# Swapping side chains in a minibinder for ribosome-binding factor A

The target is ribosome-binding factor A from an unclassified member of the Parcubacteria group.

Target sequence: MPRRPEQLAQELRDQVGALLQQHIEFPEGTLVTVTRAEVTADGHSATVYLSVLPPERGPSALELLQLPLYELQGTLYKRLDRHPGPRIRFALEPSVSCPQ

Starting binder sequence: MRELAERFEKVFKEELGLKVLEAEGFKLKGGRVKLFFRVRFGNRGGVRIFIESKKKLKKMSKEEIKALLKEAAKFILN

Here is the predicted structure of the unmutated complex.
Amino acid sequence: MPRRPEQLAQELRDQVGALLQQHIEFPEGTLVTVTRAEVTADGHSATVYLSVLPPERGPSALELLQLPLYELQGTLYKRLDRHPGPRIRFALEPSVSCPQ
Amino acid sequence: MRELAERFEKVFKEELGLKVLEAEGFKLKGGRVKLFFRVRFGNRGGVRIFIESKKKLKKMSKEEIKALLKEAAKFILN
């Protein structure tokens, strides 16, 4: 029962993370963190942010997620009990690649 | 794989001060290892971290693990 965009975003992060845990094998040699989600003001779109280490593996991780994305969205809508739910996309956290 | 996951969990807790809600480890084909952690920062919900690698994880020093996890947890710590 998400009532506010920030509550929905937190729920999305948690539920998407659970689905990735259950269904996704990331590329060898990667560390992936599901960091946060953003939901548009109208509630129709959401971006789930990932940090990927090493940073050069980020695009590969995103590409791997695109294949199951349609099925993940369907499962997510059932878990959120929202019809329709927000359309999900994945993006990389820009600050993870802070070079030092 | 439980021992490896516990080693990483200990670094989260003792070196980074993060509460680990779940920690799991799986041995995959070809000597690959999959680790999963759900980590809480403050009173917020858990952040999920996935690590997949070959035998390299077993040979990492405590300091190497700390550096890796500190980088991964930057968004939680900052």

All structures and binding outcomes here are predicted from computed complexes, not measured.

## Ala72→Phe + Phe75→Gln

The predicted outcome for Ala72→Phe + Phe75→Gln, compared with the starting binder, is a large loss. In the binder's third helix, Ala72 rests against target Leu31, and Phe75 covers target Ser51, Glu93, Ser95 and Val96. The mutant cannot be placed reliably, so crowding at 72 and loss of the ring at 75 are only possible causes. The starting binder remains the running best.

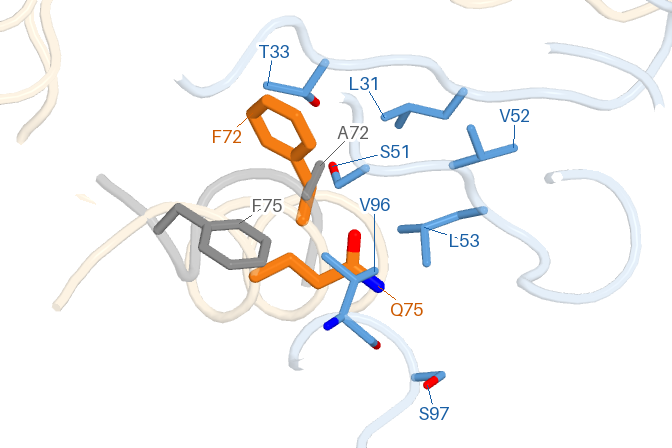
Ala72→Phe + Phe75→Gln is overlaid on the earlier pose near target Leu31 and Val96, with old side chains gray, new ones orange and target residues blue. Throughout, dashed lines are the polar contacts of just the one model drawn; the text follows the consensus of the predictions, so the two can differ.

## Arg32→Leu

Arg32→Leu leaves predicted binding about the same. On the binder's second strand, arginine grazes target Glu25, Phe26 and Glu28, while leucine settles against Glu28. This peripheral charge seems dispensable, and the swap is not kept.

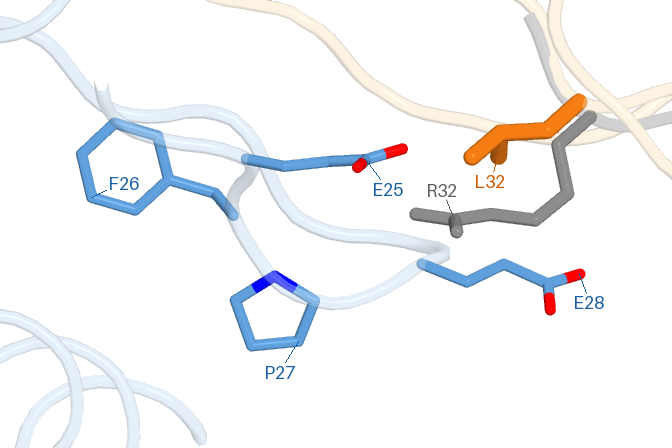
Arg32→Leu is shown beside target Glu25, Phe26 and Glu28.

## Leu28→Pro + Ala72→Val

When Leu28→Pro + Ala72→Val is modeled, the complex is greatly destabilized, and the mutant is dropped. Binder Leu28 only brushes target Glu25, and Ala72 meets target Leu31. No dependable pose emerges: proline, lacking an amide hydrogen, may disrupt the first strand, or valine may crowd the interface.

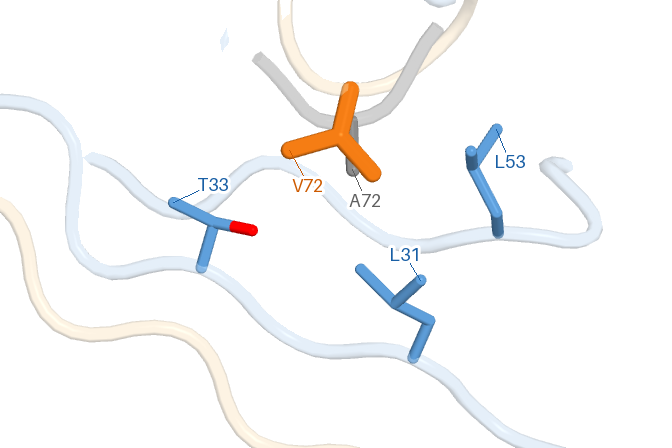
Ala72→Val is shown near target Leu31, Thr33 and Leu53.

## Arg32→Gln + Lys34→Arg

Against the running best, Arg32→Gln + Lys34→Arg is a predicted wash. Binder position 32 gives up its faint contacts, while arginine at 34 skims target Gln21 and Ile24 just as lysine does. Neither swap is kept.

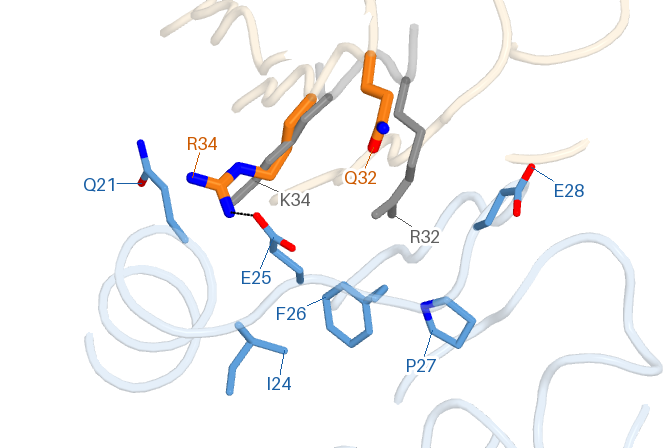
Arg32→Gln + Lys34→Arg appears with target Gln21, Ile24 and Glu25.

## Phe36→Tyr + Gly45→Leu + Glu71→Phe

Phe36→Tyr + Gly45→Leu + Glu71→Phe makes predicted binding much weaker and is discarded. Originally, Phe36 contacts target Gln21, Gly45 lies near target Gln10 and Arg13, and Glu71 touches target Leu53. Added bulk might obstruct docking, but without a trustworthy pose the cause stays open.

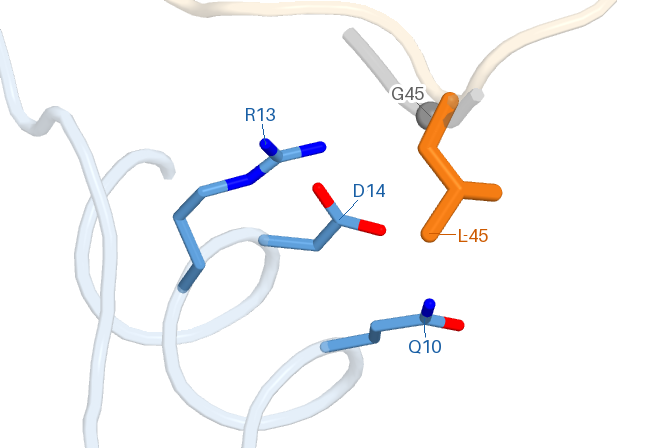
Gly45→Leu appears with target Gln10, Arg13 and Asp14.

## Phe36→Leu + Glu52→Asp + Glu71→Met

With Phe36→Leu + Glu52→Asp + Glu71→Met, the modeled complex is strongly destabilized, so the running best stands. Binder Glu52 lies along target Glu25 and hydrogen-bonds to the backbone of target Phe26. Aspartate may be too short to do this, but the mutant's placement is uncertain, and the other swaps could disturb contacts with target Gln21 and Leu53.

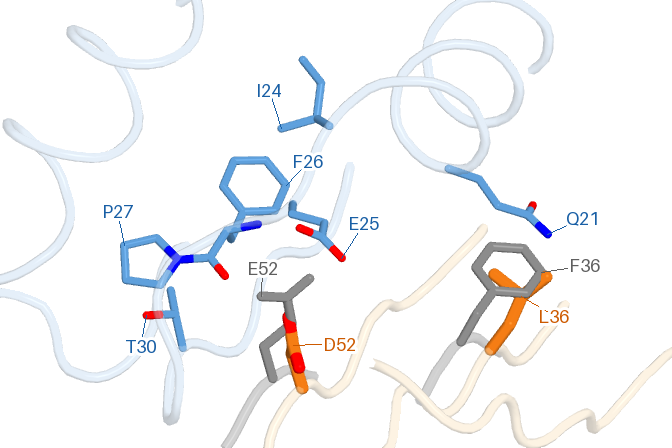
Phe36→Leu + Glu52→Asp is shown near target Gln21, Glu25 and Phe26.

## Ser53→Glu

The computed outcome for Ser53→Glu is a wash, and it is not kept. Serine skims target Glu28 and Gly29. Glutamate hydrogen-bonds to that glycine's backbone, and binder Ala72 gains a backbone bond to target Thr33, but repulsion from target Glu28 may cancel the benefit.

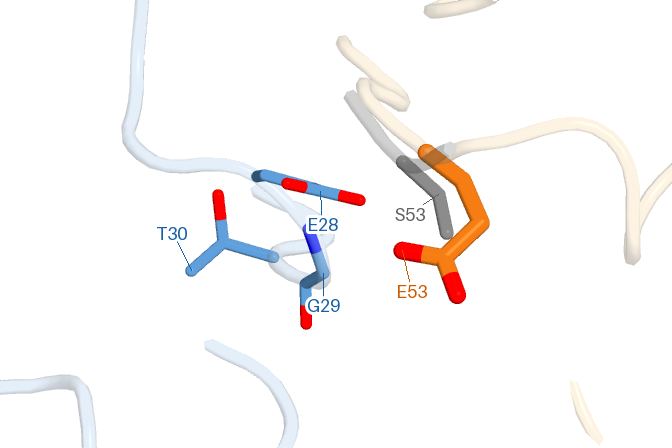
Ser53→Glu is shown beside target Glu28, Gly29 and Thr30.

## Phe50→Tyr

Phe50→Tyr makes predicted binding stronger and becomes the running best. Phenylalanine, on the binder's third strand, sits among target Leu20, Gln21, Phe26 and Val32. Tyrosine instead lies over target Thr30 and Leu31, perhaps because its hydroxyl is poorly suited to that largely nonpolar pocket.

The pose shifts, moving the strand pairing by one residue. Binder Ile49 now faces the pocket and makes the backbone bond to target Val32. Binder Arg48 leaves the target helix for Thr33, while binder Arg38 gains a salt bridge to target Asp14. A single hydroxyl can thus rearrange a modeled interface.

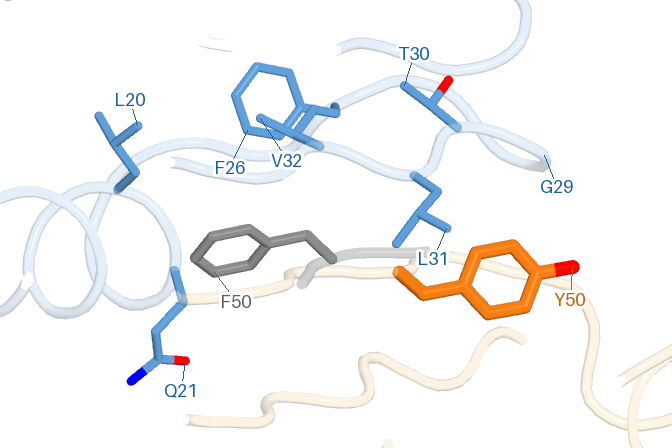
Phe50→Tyr appears with target Leu20, Phe26, Thr30 and Leu31.

## Arg48→Leu + Ile49→Met

When Arg48→Leu + Ile49→Met is modeled, the complex is greatly stabilized. Leucine gives up arginine's hydrogen bond to target Thr33 but covers both Thr33 and Leu31. Methionine retains isoleucine's contacts with target Leu20 and Gln21 and also reaches Gly17, Phe26 and Val32. Better nonpolar packing on both faces of the strand is a plausible reason, though neither swap is isolated. Both are carried forward.

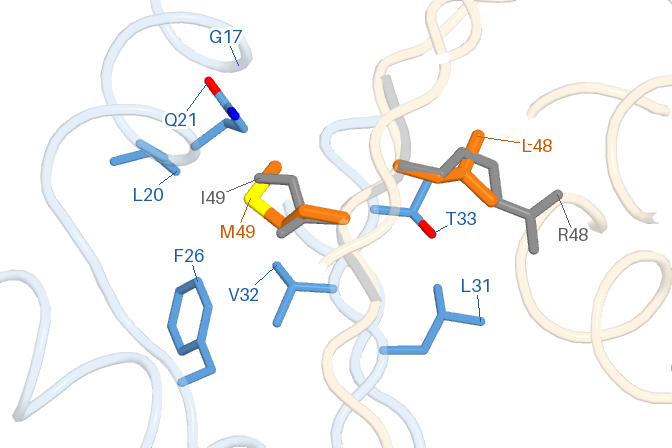
Arg48→Leu + Ile49→Met is shown among target Leu20, Phe26, Leu31 and Thr33.

## Arg44→Lys + Tyr50→Phe

Relative to the running best, Arg44→Lys + Tyr50→Phe is a predicted wash and is set aside. Either residue at binder position 44 just grazes target Arg13. Phenylalanine stays over target Thr30 and Leu31, suggesting that the hydroxyl is not needed to hold the new pairing at this stage.

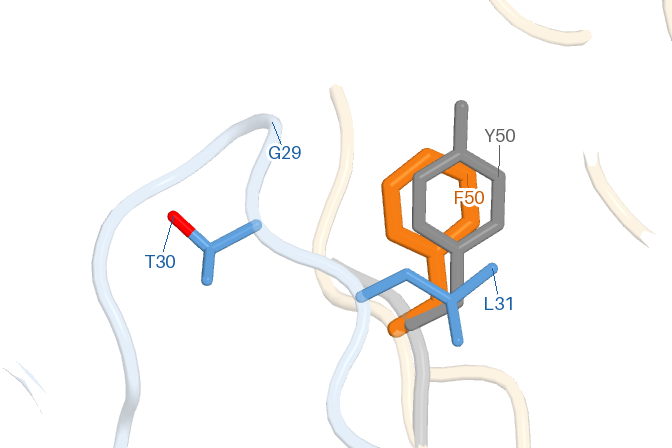
Tyr50→Phe is shown against target Gly29, Thr30 and Leu31.

## Ile51→Val + Glu52→Gln + Lys55→Arg

Ile51→Val + Glu52→Gln + Lys55→Arg makes no real difference to predicted binding. Binder position 51 trades target Glu25 and Phe26 for Pro27 and Glu28 while preserving its backbone bonds. Glutamine removes a negative charge near target Glu28, and position 55 makes no lasting contact either way. None is kept.

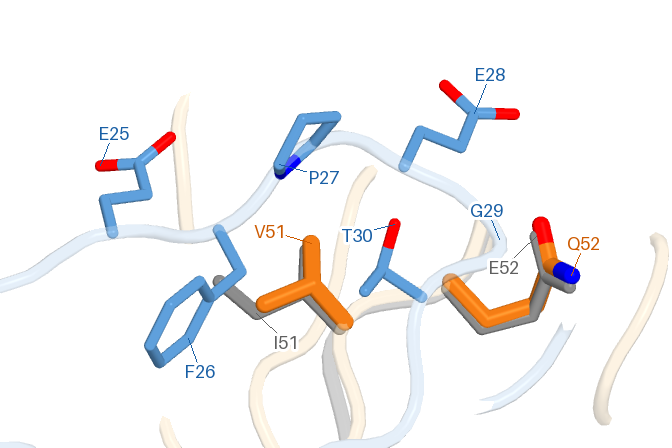
Ile51→Val + Glu52→Gln appears along target Glu25 through Thr30.

## Phe36→His + Glu52→Gln

With Phe36→His + Glu52→Gln, modeled stability is essentially unaffected. Histidine keeps the ring's contact with target Gln21 but loses Ala18. Glutamine again removes the like charge near target Glu28, though binder Ile51 loses some of its hold nearby. The running best stands.

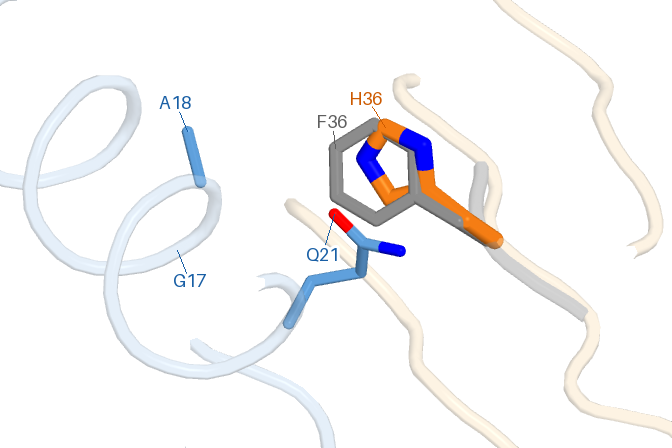
Phe36→His appears beside target Gly17, Ala18 and Gln21.

## Val47→Lys + Ala72→Ile

The predicted outcome for Val47→Lys + Ala72→Ile is a large loss. Lysine keeps valine's contacts with target Asp14 and Gly17 and bonds to the Asp14 backbone, but binder Arg38 loses its salt bridge there. Isoleucine spreads from target Leu31 onto Thr33 and Leu53, yet loses alanine's backbone bond to Thr33. The added contacts may displace more valuable ones, and both swaps are dropped.

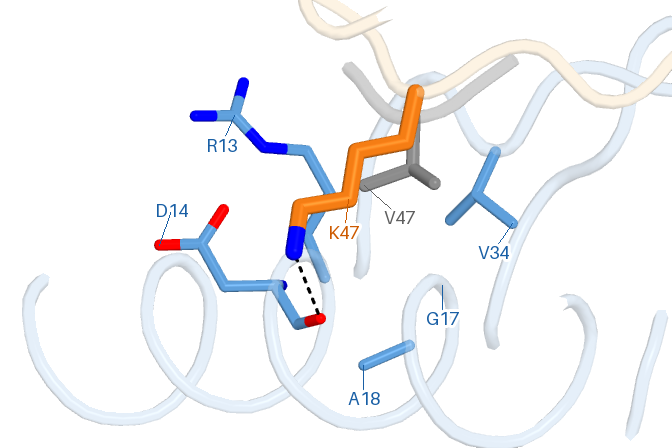
Val47→Lys is shown near target Asp14, Gly17 and Val34.

## Phe36→Tyr + Met49→Ile + Ile51→Met

Phe36→Tyr + Met49→Ile + Ile51→Met makes predicted binding stronger, and this mutant becomes the running best. Tyrosine still meets target Ala18 and Gln21, and position 51 still meets target Glu25 and Phe26. Isoleucine at 49 retains target Leu20, Gln21 and Phe26 but no longer presses against Gly17 or Val32. The binder's own Phe26 now reaches target Gln21. These modest changes do not clearly explain the gain or single out a swap.

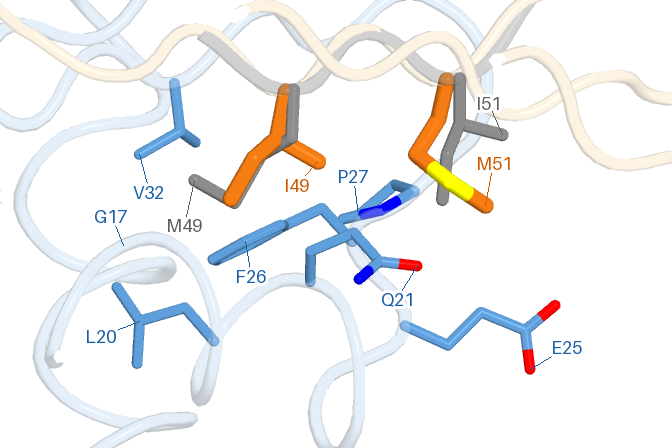
Met49→Ile + Ile51→Met is shown with target Leu20, Gln21, Glu25 and Phe26.

## Phe26→Met

When binder Phe26→Met is modeled, the complex is about as stable as before. The ring's contact with target Gln21 disappears, as does that of binder Tyr36 with target Ala18, so neither seems essential. The swap is not kept.

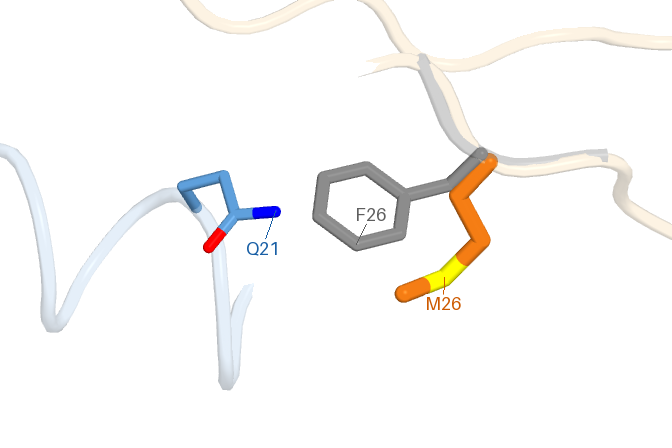
Binder Phe26→Met is shown near target Gln21.

## Lys34→Arg + Arg38→Ala

Against the running best, Lys34→Arg + Arg38→Ala is a computed wash and is set aside. Arginine reproduces lysine's hydrogen bonds to target Gln21, while alanine abandons the salt bridge to target Asp14. Losing that bridge is therefore unlikely, by itself, to explain the Val47→Lys + Ala72→Ile result.

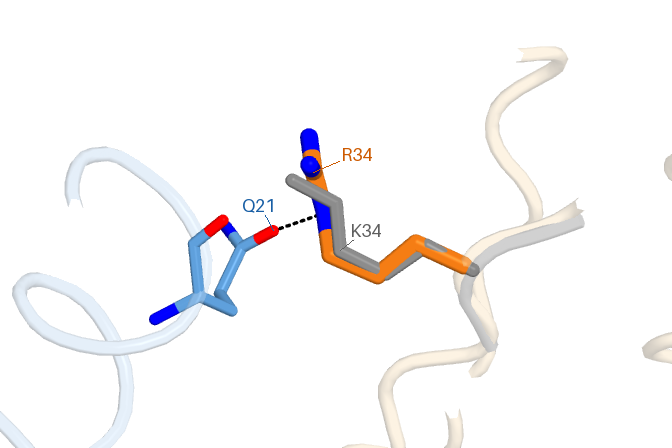
Lys34→Arg appears beside target Gln21.

## Asn43→Ser

Asn43→Ser leaves predicted binding much the same and is not kept. This binder loop residue loses its backbone hydrogen bond to target Gln10, apparently at little cost.

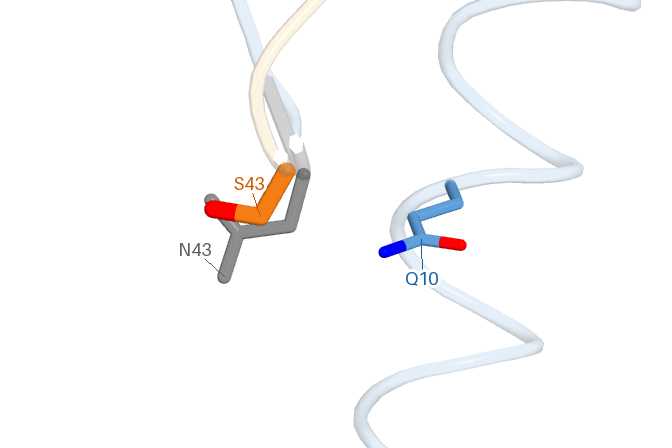
Asn43→Ser appears beside target Gln10.

## Tyr50→Leu + Phe75→Tyr

With Tyr50→Leu + Phe75→Tyr, modeled stability hardly changes. Leucine holds target Leu31 but lets go of Thr30. Tyrosine at 75 still covers target Thr35, Ser51 and Glu93, and now hydrogen-bonds to the backbone of target Pro94. The effects may be small or offsetting, and the running best stands.

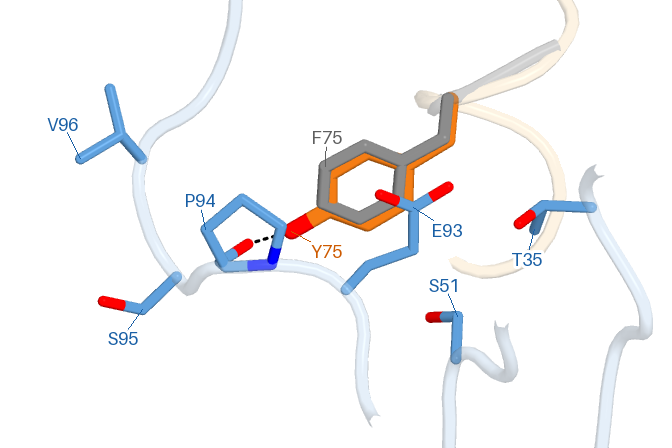
Phe75→Tyr is shown among target Thr35, Ser51, Glu93 and Pro94.

## Met51→Ile + Phe75→Glu

The predicted outcome for Met51→Ile + Phe75→Glu is a wash. Isoleucine preserves methionine's contacts with target Glu25 and Phe26. Glutamate loses target Ser51 and Pro94 and brings a like charge close to Glu93, so the contacts do not explain this tolerance. Neither swap is kept.

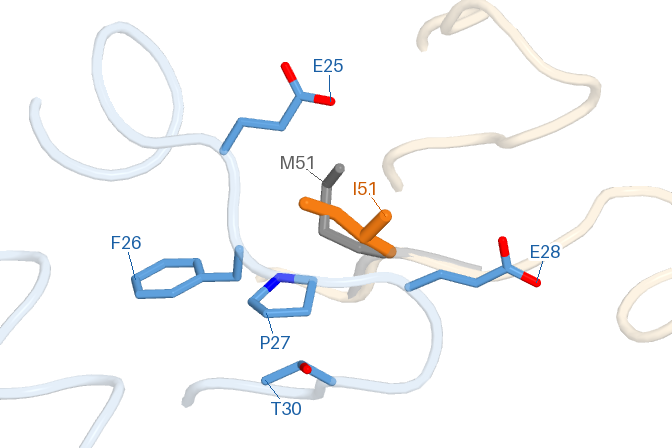
Met51→Ile is shown beside target Glu25, Phe26 and Thr30.

## The overall best design

The best design carries Phe36→Tyr + Arg48→Leu + Phe50→Tyr + Ile51→Met, with position 49 back at isoleucine. It is predicted to bind far better than the starting binder, and its interface is modeled with confidence.

Final binder sequence: MRELAERFEKVFKEELGLKVLEAEGFKLKGGRVKLYFRVRFGNRGGVLIYMESKKKLKKMSKEEIKALLKEAAKFILN

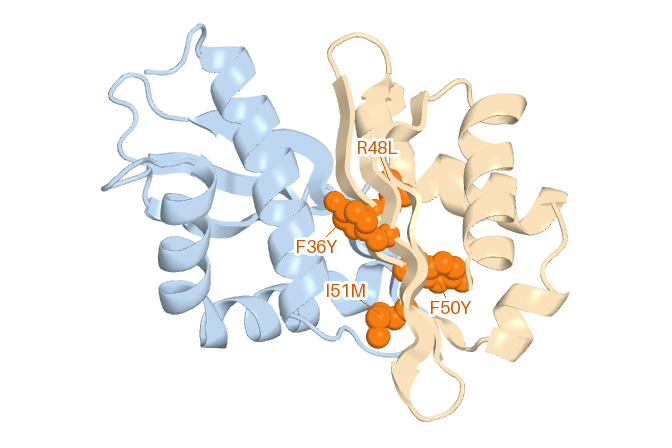
The final complex shows the target in pale blue, the binder in pale orange and side chains changed from the start as orange spheres.

## What this target wants from a binder

The predictions favor a binder strand that extends the target's sheet, with binder positions 47, 49 and 51 pairing with the target backbone from Gly29 to Val34. Isoleucine or methionine suits position 49, facing target Leu20 and Phe26, and also position 51. Valine serves at 47. On the opposite face, binder Leu48 and an aromatic residue or leucine at 50 cover target Leu31, joined by binder Leu68 and Ala72.

Around this core, the favored designs place a ring at binder position 36 and lysine or arginine at 34 against target Gln21. Binder positions 32, 38, 43 and 75 appear more forgiving, and neutralizing binder Glu52 brings no evident gain.

The predictions argue against enlarging binder Ala72: every mutant that does so fares far worse, although each carries another swap. The same qualified warning applies to replacing binder Glu71 and to placing proline at 28, leucine at 45, lysine at 47 or aspartate at 52.